# Reshaping a helical minibinder against a Streptomyces HIT domain protein

The surface that this binder covers on its target, a HIT domain-containing protein from Streptomyces, combines a short, partly hydrophobic stretch of helix with loops bearing nonpolar, polar and charged side chains.

Target sequence: MLRDLRCAGADFCEEIAGAQESTFSLVYEGEPRSRVIWETNGFRLIADLSPLSVGHLLLLPVEHYLSFAQLIEERGVELAGVLESVGALYRATFGRLTVLEHGSSAAMKASACISHAHWHLMPVDGNQVNSLITADGLPRSALTDLKQLAPYGGTPYFLCGRPGKYYVYDGQRPMRSQYLRSIVGQVLGIPDPLFDYALVVRKELLRETVARTSGWRSILDGPR

Starting minibinder, 64 residues: SIMEILEEIIEILEQILEILYEIMIALRKQGDSNDEKLNKVYNEYIRVLRPIKRVKEMKKAVAQ

Predicted starting complex, target first:
């Protein structure tokens, strides 16, 4: 049985539930009216509020989990289908797909991190990202099947890869604030602290991302 | 005029945003130990956006 997964700062949960005045609506001043790209029974695909690039999307469960490791046994089949469909469109639209996660657990101090599970979808070279994380000395394991992520549900971790090729890194060692954003920033040439989600909000990137994905819902909801 | 008053209110609120932003920068420069404080200041920044939005909506209504 899942324990109570409510955590401090779970703004995603309120936005998913349809809160009238979300942080998104305030920051973007109603343009676009929504950052939701696609909805399934168990998942939402949305544009990142403070994107690092065009194509910076978030995939997150409707239900409150602290990490994808905690949801993989219950939602893994649906997730695989979502990744297959979204992944194809993502590569066609943005060129390439890297998936990233900072997986939380109930034992972690939820400080500046968002406590609702989410995957970042980024159009960056995943090999460069993995090389930078590995260079920081974090122990890693290769995952040949996402079900292998399930044992990590009780501990913090970092995940980086693409469908069929993931690495999971031990996340128990303290890392700098916004660690994964700092790594993606290095790959994109965004210097510290300009990758910080609060200090620099590149609104034009979200707006272009939403525009370039406006046709996705019709394709994704189409007959299988 | 009501329009002039609303414009002055927006200017004050925008000055508050600038101060909050400068505080966020200063906290970031002091390092990761200030994450909780930075997040609190960020939340105050977001809260100031609400009255700005409301006053901008009032300006549009008055301009009709």
């Amino acid at each position: 049985m899942l324990r109570d997964l409510r955590c401090a700062g779970a703004d995603f949960c309120e936005e998913i539930a349809g809160a009238q005045e979300s942080t998104f609506s305030l920051v973007y001043e109603g343009e676009p009216r929504s950052r939701v790209i696609w909805e399934t029974n168990g998942f939402r695909l949305i544009a990142d509020l403070s994107p690092l690039s065009v194509g910076h999307l978030l995939l997150l469960p409707v239900e409150h989990y602290l990490s994808f490791a905690q949801l993989i046994e219950e939602r893994g089949v649906e997730l695989a289908g979502v990744l297959e469909s979204v992944g194809a469109l993502y590569r066609a639209t943005f060129g390439r797909l890297t998936v990233l996660e900072h997986g939380s657990s109930a034992a972690m101090k939820a400080s500046a991190c968002i406590s609702h599970a989410h995957w970042h979808l980024m159009p960056v070279d995943g090999n460069q990202v993995n090389s930078l994380i590995t260079a920081d000395g974090l122990p890693r394991s290769a995952l040949t099947d996402l079900k292998q992520l399930a044992p990590y549900g009780g501990t913090p971790y970092f995940l980086c890869g693409r469908p069929g090729k993931y690495y999971v890194y031990d996340g128990q060692r303290p890392m700098r604030s916004q660690y994964l954003r700092s790594i993606v920033g290095q790959v994109l040439g965004i210097p510290d602290p300009l990758f910080d989600y609060a200090l620099v909000v590149r609104k034009e990137l979200l707006r272009e991302t939403v525009a370039r994905t406006s046709g996705w819902r019709s394709i994704l909801d189409g007959p299988r | 005029s009501i329009m002039e008053i609303l414009e002055e209110i927006i200017e004050i609120l925008e000055q508050i945003l600038e101060i909050l932003y400068e505080i966020m920068i200063a906290l970031r420069k002091q390092g990761d130990s200030n994450d909780e404080k930075l997040n609190k200041v960020y939340n105050e920044y977001i809260r100031v956006l609400r009255p700005i939005k409301r006053v901008k909506e009032m300006k549009k209504a008055v301009a009709q």

The binder's first helix rests on target Pro193 and Leu199, and the following loop meets target Arg176 and Ser177. Its second helix runs past target Tyr197 and Ala198 to Thr23, Leu26 and Val27, forming salt bridges with target Glu21 and Glu29.

All structures and binding effects here, however plausible, are computed rather than measured. Each variant adds binder mutations to the baseline, the best design so far, and is compared with it.

## Variant 1

The mutation p.Asp32Ser replaces a loop aspartate that touches target Arg176 and Ser177 and hydrogen-bonds to the latter's backbone, while p.Ile46Leu alters a residue resting on target Thr23. In simulations of the complex, this variant is predicted to bind less favorably than the baseline.

Ser32 has no lasting contact, whereas Leu46 still meets Thr23. Binder Met24 gains contact with target Ala198 and Leu199, apparently too little to offset the lost loop contacts or leucine's different shape.

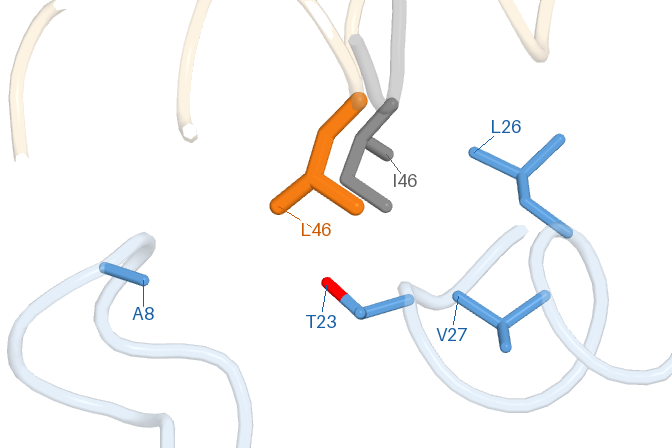
The p.Ile46Leu site, with the old side chain gray, the new one orange, and target Ala8, Thr23, Leu26 and Val27 blue. Only one of the repeated predictions is pictured each time, with dashes for its possible hydrogen bonds; the description keeps to bonds found in a majority of the models.

## Variant 2

Here p.Asp35Arg replaces a hydrogen-bond partner of target Ser177, and p.Leu49Tyr a leucine lying against target Leu26 and Val27. The pair is predicted to weaken binding greatly.

No reliable binding pose emerges. Tyrosine may be too bulky for this patch, or the charge reversal may be responsible.

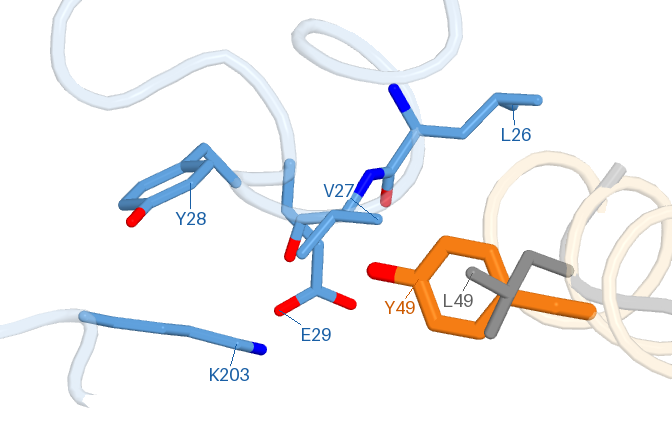
The p.Leu49Tyr mutation, overlaid on the baseline pose, near target Leu26, Val27 and Glu29.

## Variant 3

Binder Tyr21 lies against target Leu199 and hydrogen-bonds to its backbone. The mutation p.Tyr21Phe removes its hydroxyl, while p.Leu49Gln puts an amide beside target Leu26 and Val27. With both, the binder's modelled hold loosens sharply.

The pose is uncertain, but a missing hydrogen bond and a polar group on a hydrophobic patch could both contribute.

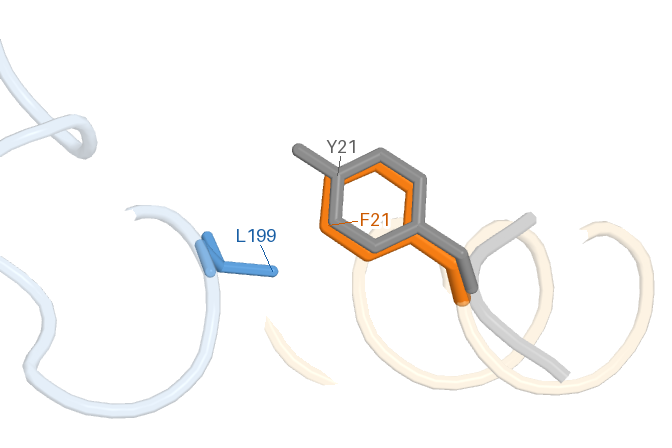
The p.Tyr21Phe mutation beside target Leu199.

## Variant 4

The mutation p.Tyr21Val shortens the side chain on target Leu199, and p.Ile46Leu again alters the one on target Thr23. Predicted binding worsens.

Val21 only grazes Leu199 and loses the hydrogen bond, while Leu46 keeps its contact. Valine probably lacks the reach, though leucine may share the blame.

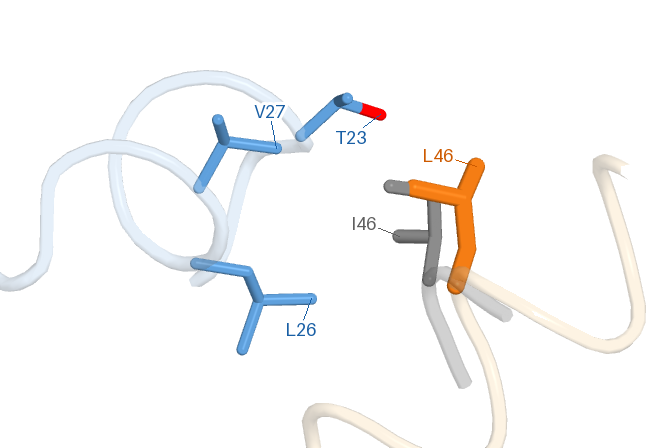
The p.Ile46Leu mutation with target Thr23, Leu26 and Val27.

## Variant 5

The binder is modified through p.Tyr21Gln and p.Asp35Pro, at residues that hydrogen-bond to target Leu199 and Ser177, respectively. Its computed affinity holds about steady, and the baseline stays.

Gln21 keeps the backbone bond without the ring's packing. Pro35 lets go of Ser177, but binder Arg28 now bonds to that residue's backbone and touches target Phe195. Preserving one hydrogen bond and replacing another may explain the tolerance.

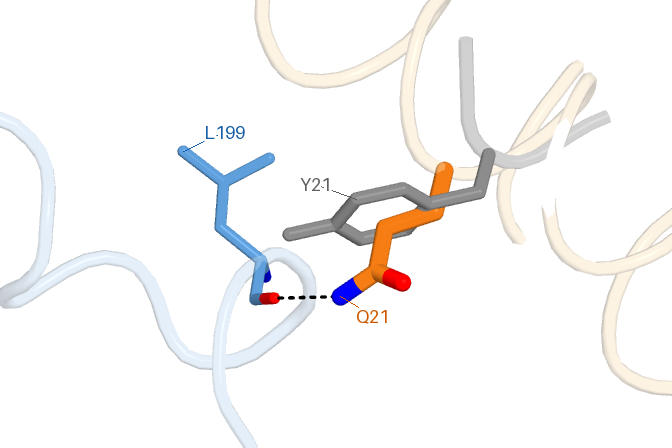
The p.Tyr21Gln mutation beside target Leu199.

## Variant 6

The mutation p.Leu38Trp enlarges a residue that brushes target Ala198, and p.Leu49Phe enlarges the one on target Leu26 and Val27. Given both, the binder is expected to bind far worse.

It cannot be placed with confidence. Either ring might crowd the second helix away from the surface.

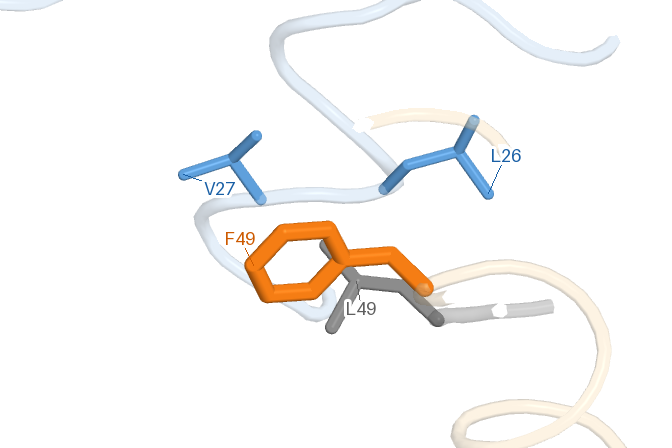
The p.Leu49Phe mutation with target Leu26 and Val27.

## Variant 7

Here p.Asn34Met changes a loop residue with no stable target contact, and p.Asn39Arg one that skims target Tyr197. This variant is predicted to bind more favorably than the baseline, so both mutations are carried forward.

Met34 stays free of the target, and Arg39 still only skims Tyr197. Binder Arg50 gains packing against target Glu21, but the contacts do not clearly explain the improvement.

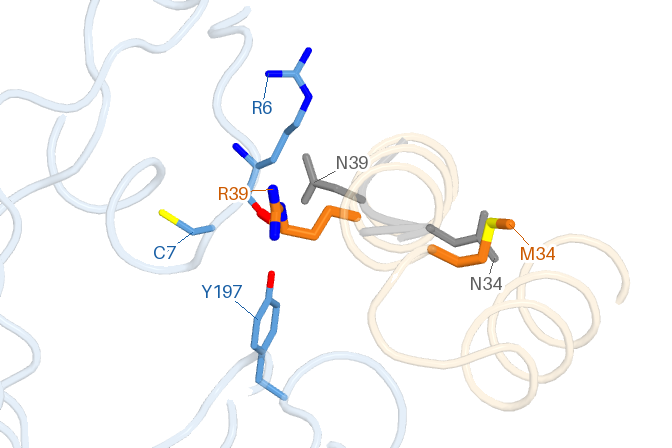
The p.Asn39Arg and p.Asn34Met mutations with target Arg6, Cys7 and Tyr197.

## Variant 8

The mutation p.Tyr21Arg puts a charge where tyrosine meets target Leu199, and p.Ile52Arg adds another at a position without steady target contact. Together they are predicted to weaken binding severely.

There is no dependable pose. Arginine may suit the nonpolar leucine poorly, or losing Ile52 may disturb the binder's own packing.

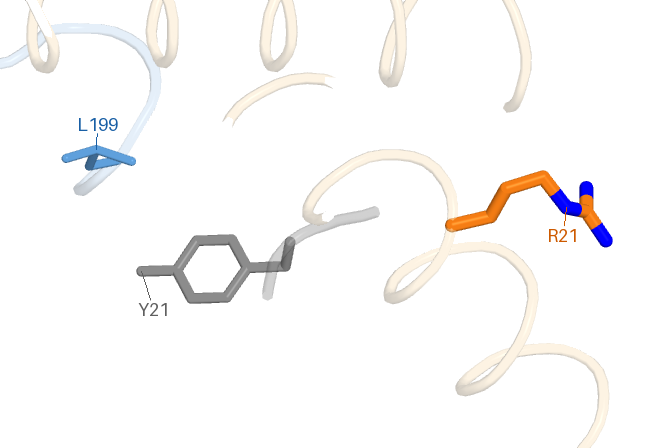
The p.Tyr21Arg mutation, overlaid on the baseline pose, beside target Leu199.

## Variant 9

Next, p.Arg50Ala removes a salt-bridge partner of target Glu21, and p.Lys56Ile replaces a lysine now only lightly touching target Glu29. The binder's computed hold loosens greatly.

Its placement is unclear, but removing positive charges opposite acidic residues plausibly costs electrostatic attraction.

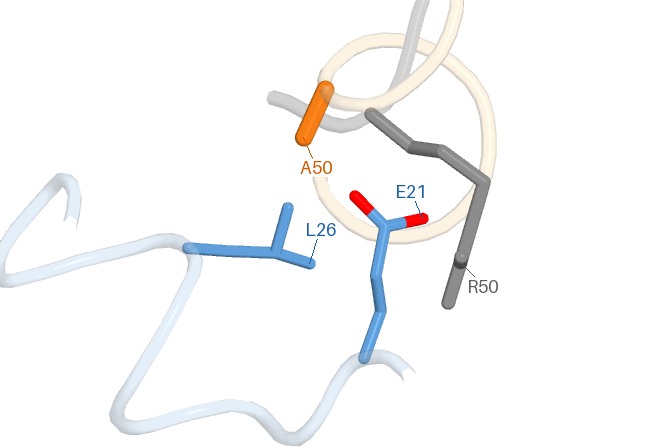
The p.Arg50Ala mutation, superimposed on the baseline pose, with target Glu21 and Leu26.

## Variant 10

Binder Arg28 lies on target Pro193 and Leu199 and forms a salt bridge with Asp196. The mutation p.Arg28Val comes with p.Arg47Met, at a position lacking persistent contact. Modelled binding worsens substantially.

Val28 keeps both nonpolar contacts, and Met47 remains unengaged. The lost salt bridge is the likeliest cause, although both mutations remove positive charge.

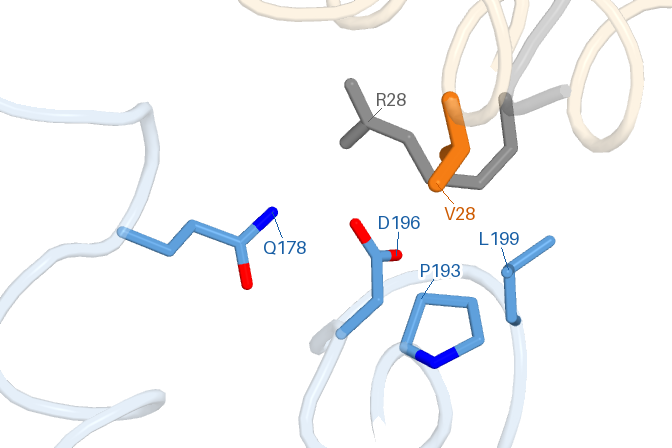
The p.Arg28Val mutation with target Gln178, Pro193, Asp196 and Leu199.

## Variant 11

The binder is altered through p.Arg39Tyr, at the fringe of target Tyr197, and p.Tyr42Ile, which replaces a ring seated on target Tyr197 and Ala198. Its predicted affinity falls steeply.

No trustworthy pose results. Isoleucine may fail to fill the ring's place, and a tyrosine one helical turn away does not appear to compensate.

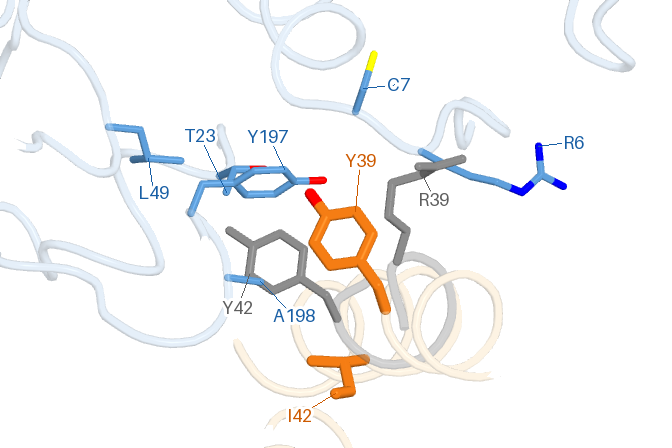
The p.Arg39Tyr and p.Tyr42Ile mutations, overlaid on the baseline pose, near target Thr23, Tyr197 and Ala198.

## Variant 12

Here p.Tyr21His offers target Leu199 a smaller ring, and p.Asp32Glu lengthens the loop residue touching target Arg176. With these, the binder is expected to bind much worse.

The new contacts cannot be assigned. Histidine may miss tyrosine's hydrogen-bond geometry, or glutamate may fit the loop poorly.

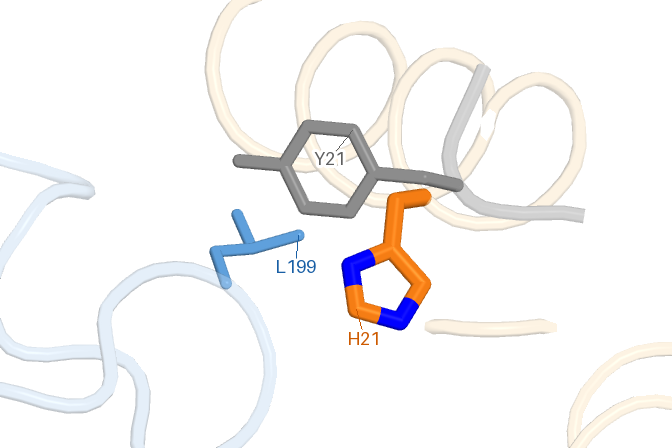
The p.Tyr21His mutation, superimposed on the baseline pose, beside target Leu199.

## Variant 13

The mutation p.Tyr42Leu replaces the ring on target Tyr197 and Ala198, while p.Lys53Leu removes a salt-bridge partner of target Glu21. In simulations, this variant is predicted to bind far less favorably than the baseline.

The binder finds no convincing position, perhaps for want of aromatic packing, charge pairing or both.

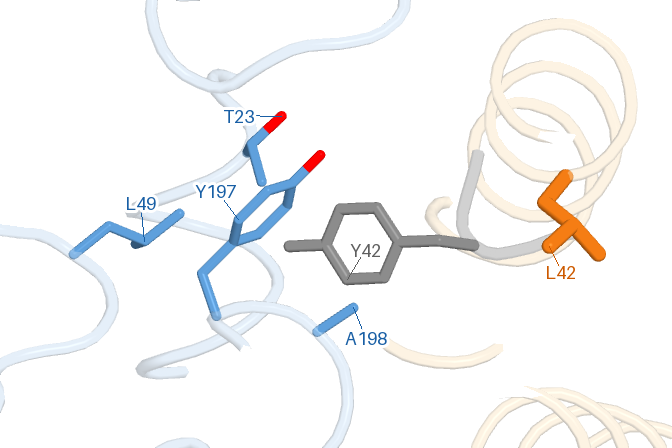
The p.Tyr42Leu mutation, overlaid on the baseline pose, near target Thr23, Tyr197 and Ala198.

## Variant 14

Now p.Arg28His changes the arginine paired with target Asp196, and p.Tyr42Asn shrinks the residue on target Tyr197 and Ala198. The combination is predicted to weaken binding greatly.

The pose shifts. His28 keeps its packing on target Pro193 and Leu199 but trades the salt bridge for a hydrogen bond, and Asn42 retains only Ala198. Either change could account for the loss.

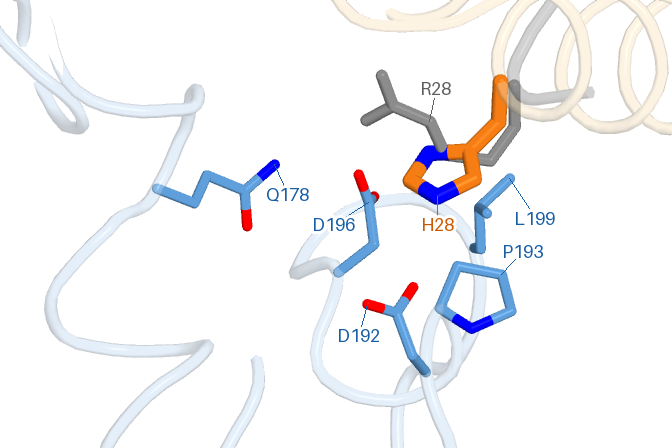
The p.Arg28His mutation near target Asp192, Pro193, Asp196 and Leu199.

## Variant 15

The mutation p.Tyr21Glu makes the residue on target Leu199 acidic, and p.Glu36Arg reverses a charge with no regular target partner. The modelled hold loosens drastically.

The pose is unresolved. Unlike tyrosine or glutamine, a charged glutamate cannot donate a hydrogen bond, and nearby target aspartates may repel it.

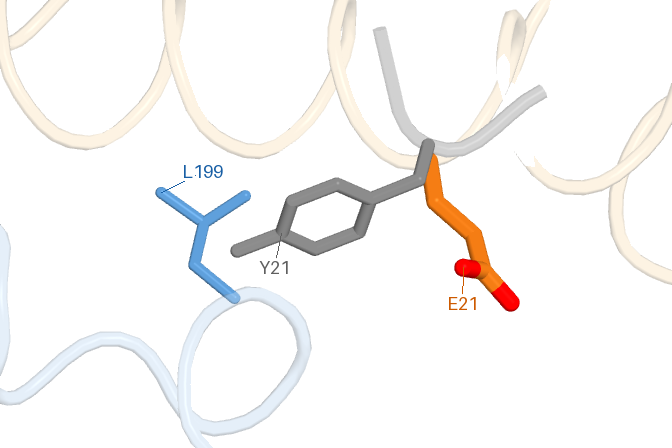
The p.Tyr21Glu mutation, superimposed on the baseline pose, beside target Leu199.

## Variant 16

Two earlier mutations return together: p.Tyr21Phe at target Leu199 and p.Ile46Leu at target Thr23. Computed binding worsens.

Both residues keep their packing, and binder Met24 gains contact with target Ala198 and Leu199, but the hydrogen bond to Leu199 disappears. That suggests the hydroxyl matters, although every variant containing Leu46 also fares worse.

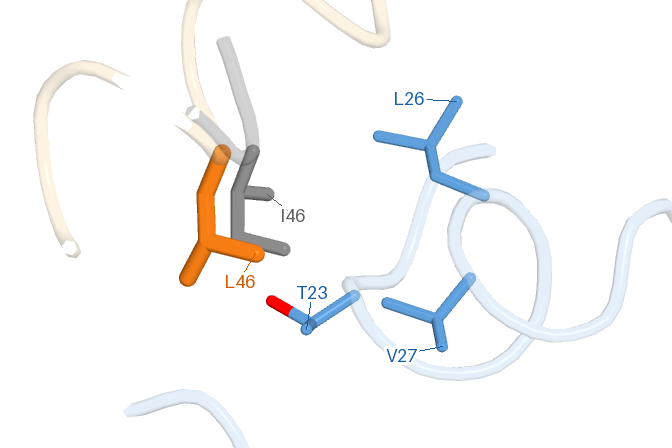
The p.Ile46Leu mutation with target Thr23, Leu26 and Val27.

## Variant 17

The binder is modified through p.Lys40Glu, at a position without lasting target contact, and p.Lys53Arg, at the lysine paired with target Glu21. Its predicted affinity rises, and both mutations join the baseline.

Arg53 gives up that salt bridge, hydrogen-bonds to the side chain and backbone of target Ser25, and lies against Leu26. Glu40 stays unengaged, while binder Asp32 gains a hydrogen bond to target Ser177. Arginine's reach and multiple donors offer a plausible explanation, though neither mutation is tested alone.

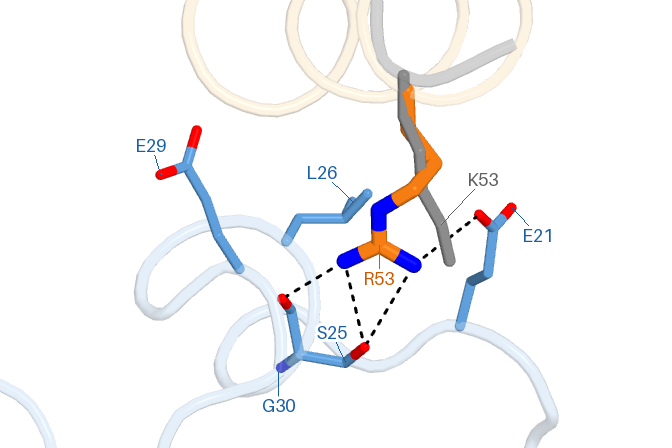
The p.Lys53Arg mutation near target Glu21, Ser25, Leu26 and Glu29.

## What this target wants from a binder

The best design is variant 17, which carries p.Asn34Met, p.Asn39Arg, p.Lys40Glu and p.Lys53Arg and is predicted to bind far better than the start.

Final sequence: SIMEILEEIIEILEQILEILYEIMIALRKQGDSMDEKLREVYNEYIRVLRPIRRVKEMKKAVAQ

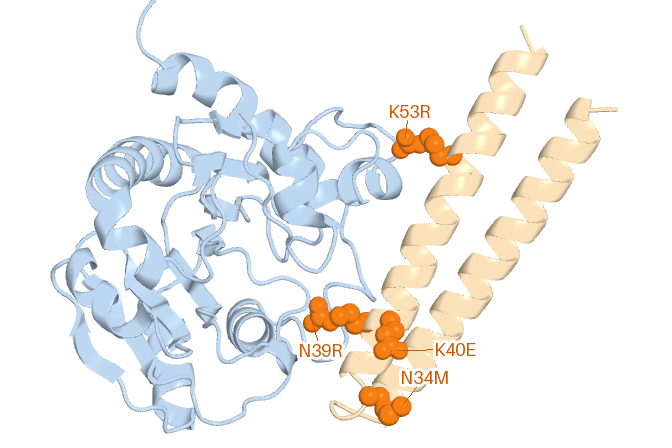
The final complex, with the target pale blue, the binder pale orange and side chains that differ from the start as orange spheres.

The predictions favor keeping the nonpolar contacts: binder Ile25 on target Leu199, aromatic Tyr42 on target Tyr197 and Ala198, Ile46 on target Thr23, and medium-sized Leu49 on target Leu26 and Val27. At binder position 21, they favor a neutral hydrogen-bond donor that reaches the backbone of Leu199, as tyrosine and glutamine do.

Around these, they favor polar partners. Binder Arg28 pairs with a target aspartate (Asp196 initially, Asp192 finally), and binder Asp32 and Asp35 bond to target Ser177, though Asp35 appears replaceable. Binder Arg50, Arg54 and Lys56 pair with target Glu21 or Glu29, while Arg53 engages target Ser25.

The predictions disfavor aromatic or polar replacements for binder Leu49, leucine at 46, losing the ring at 42, charged residues or histidine at 21, and stripping positive charges that face target acids. Because all mutations come in pairs, each of these preferences remains an inference.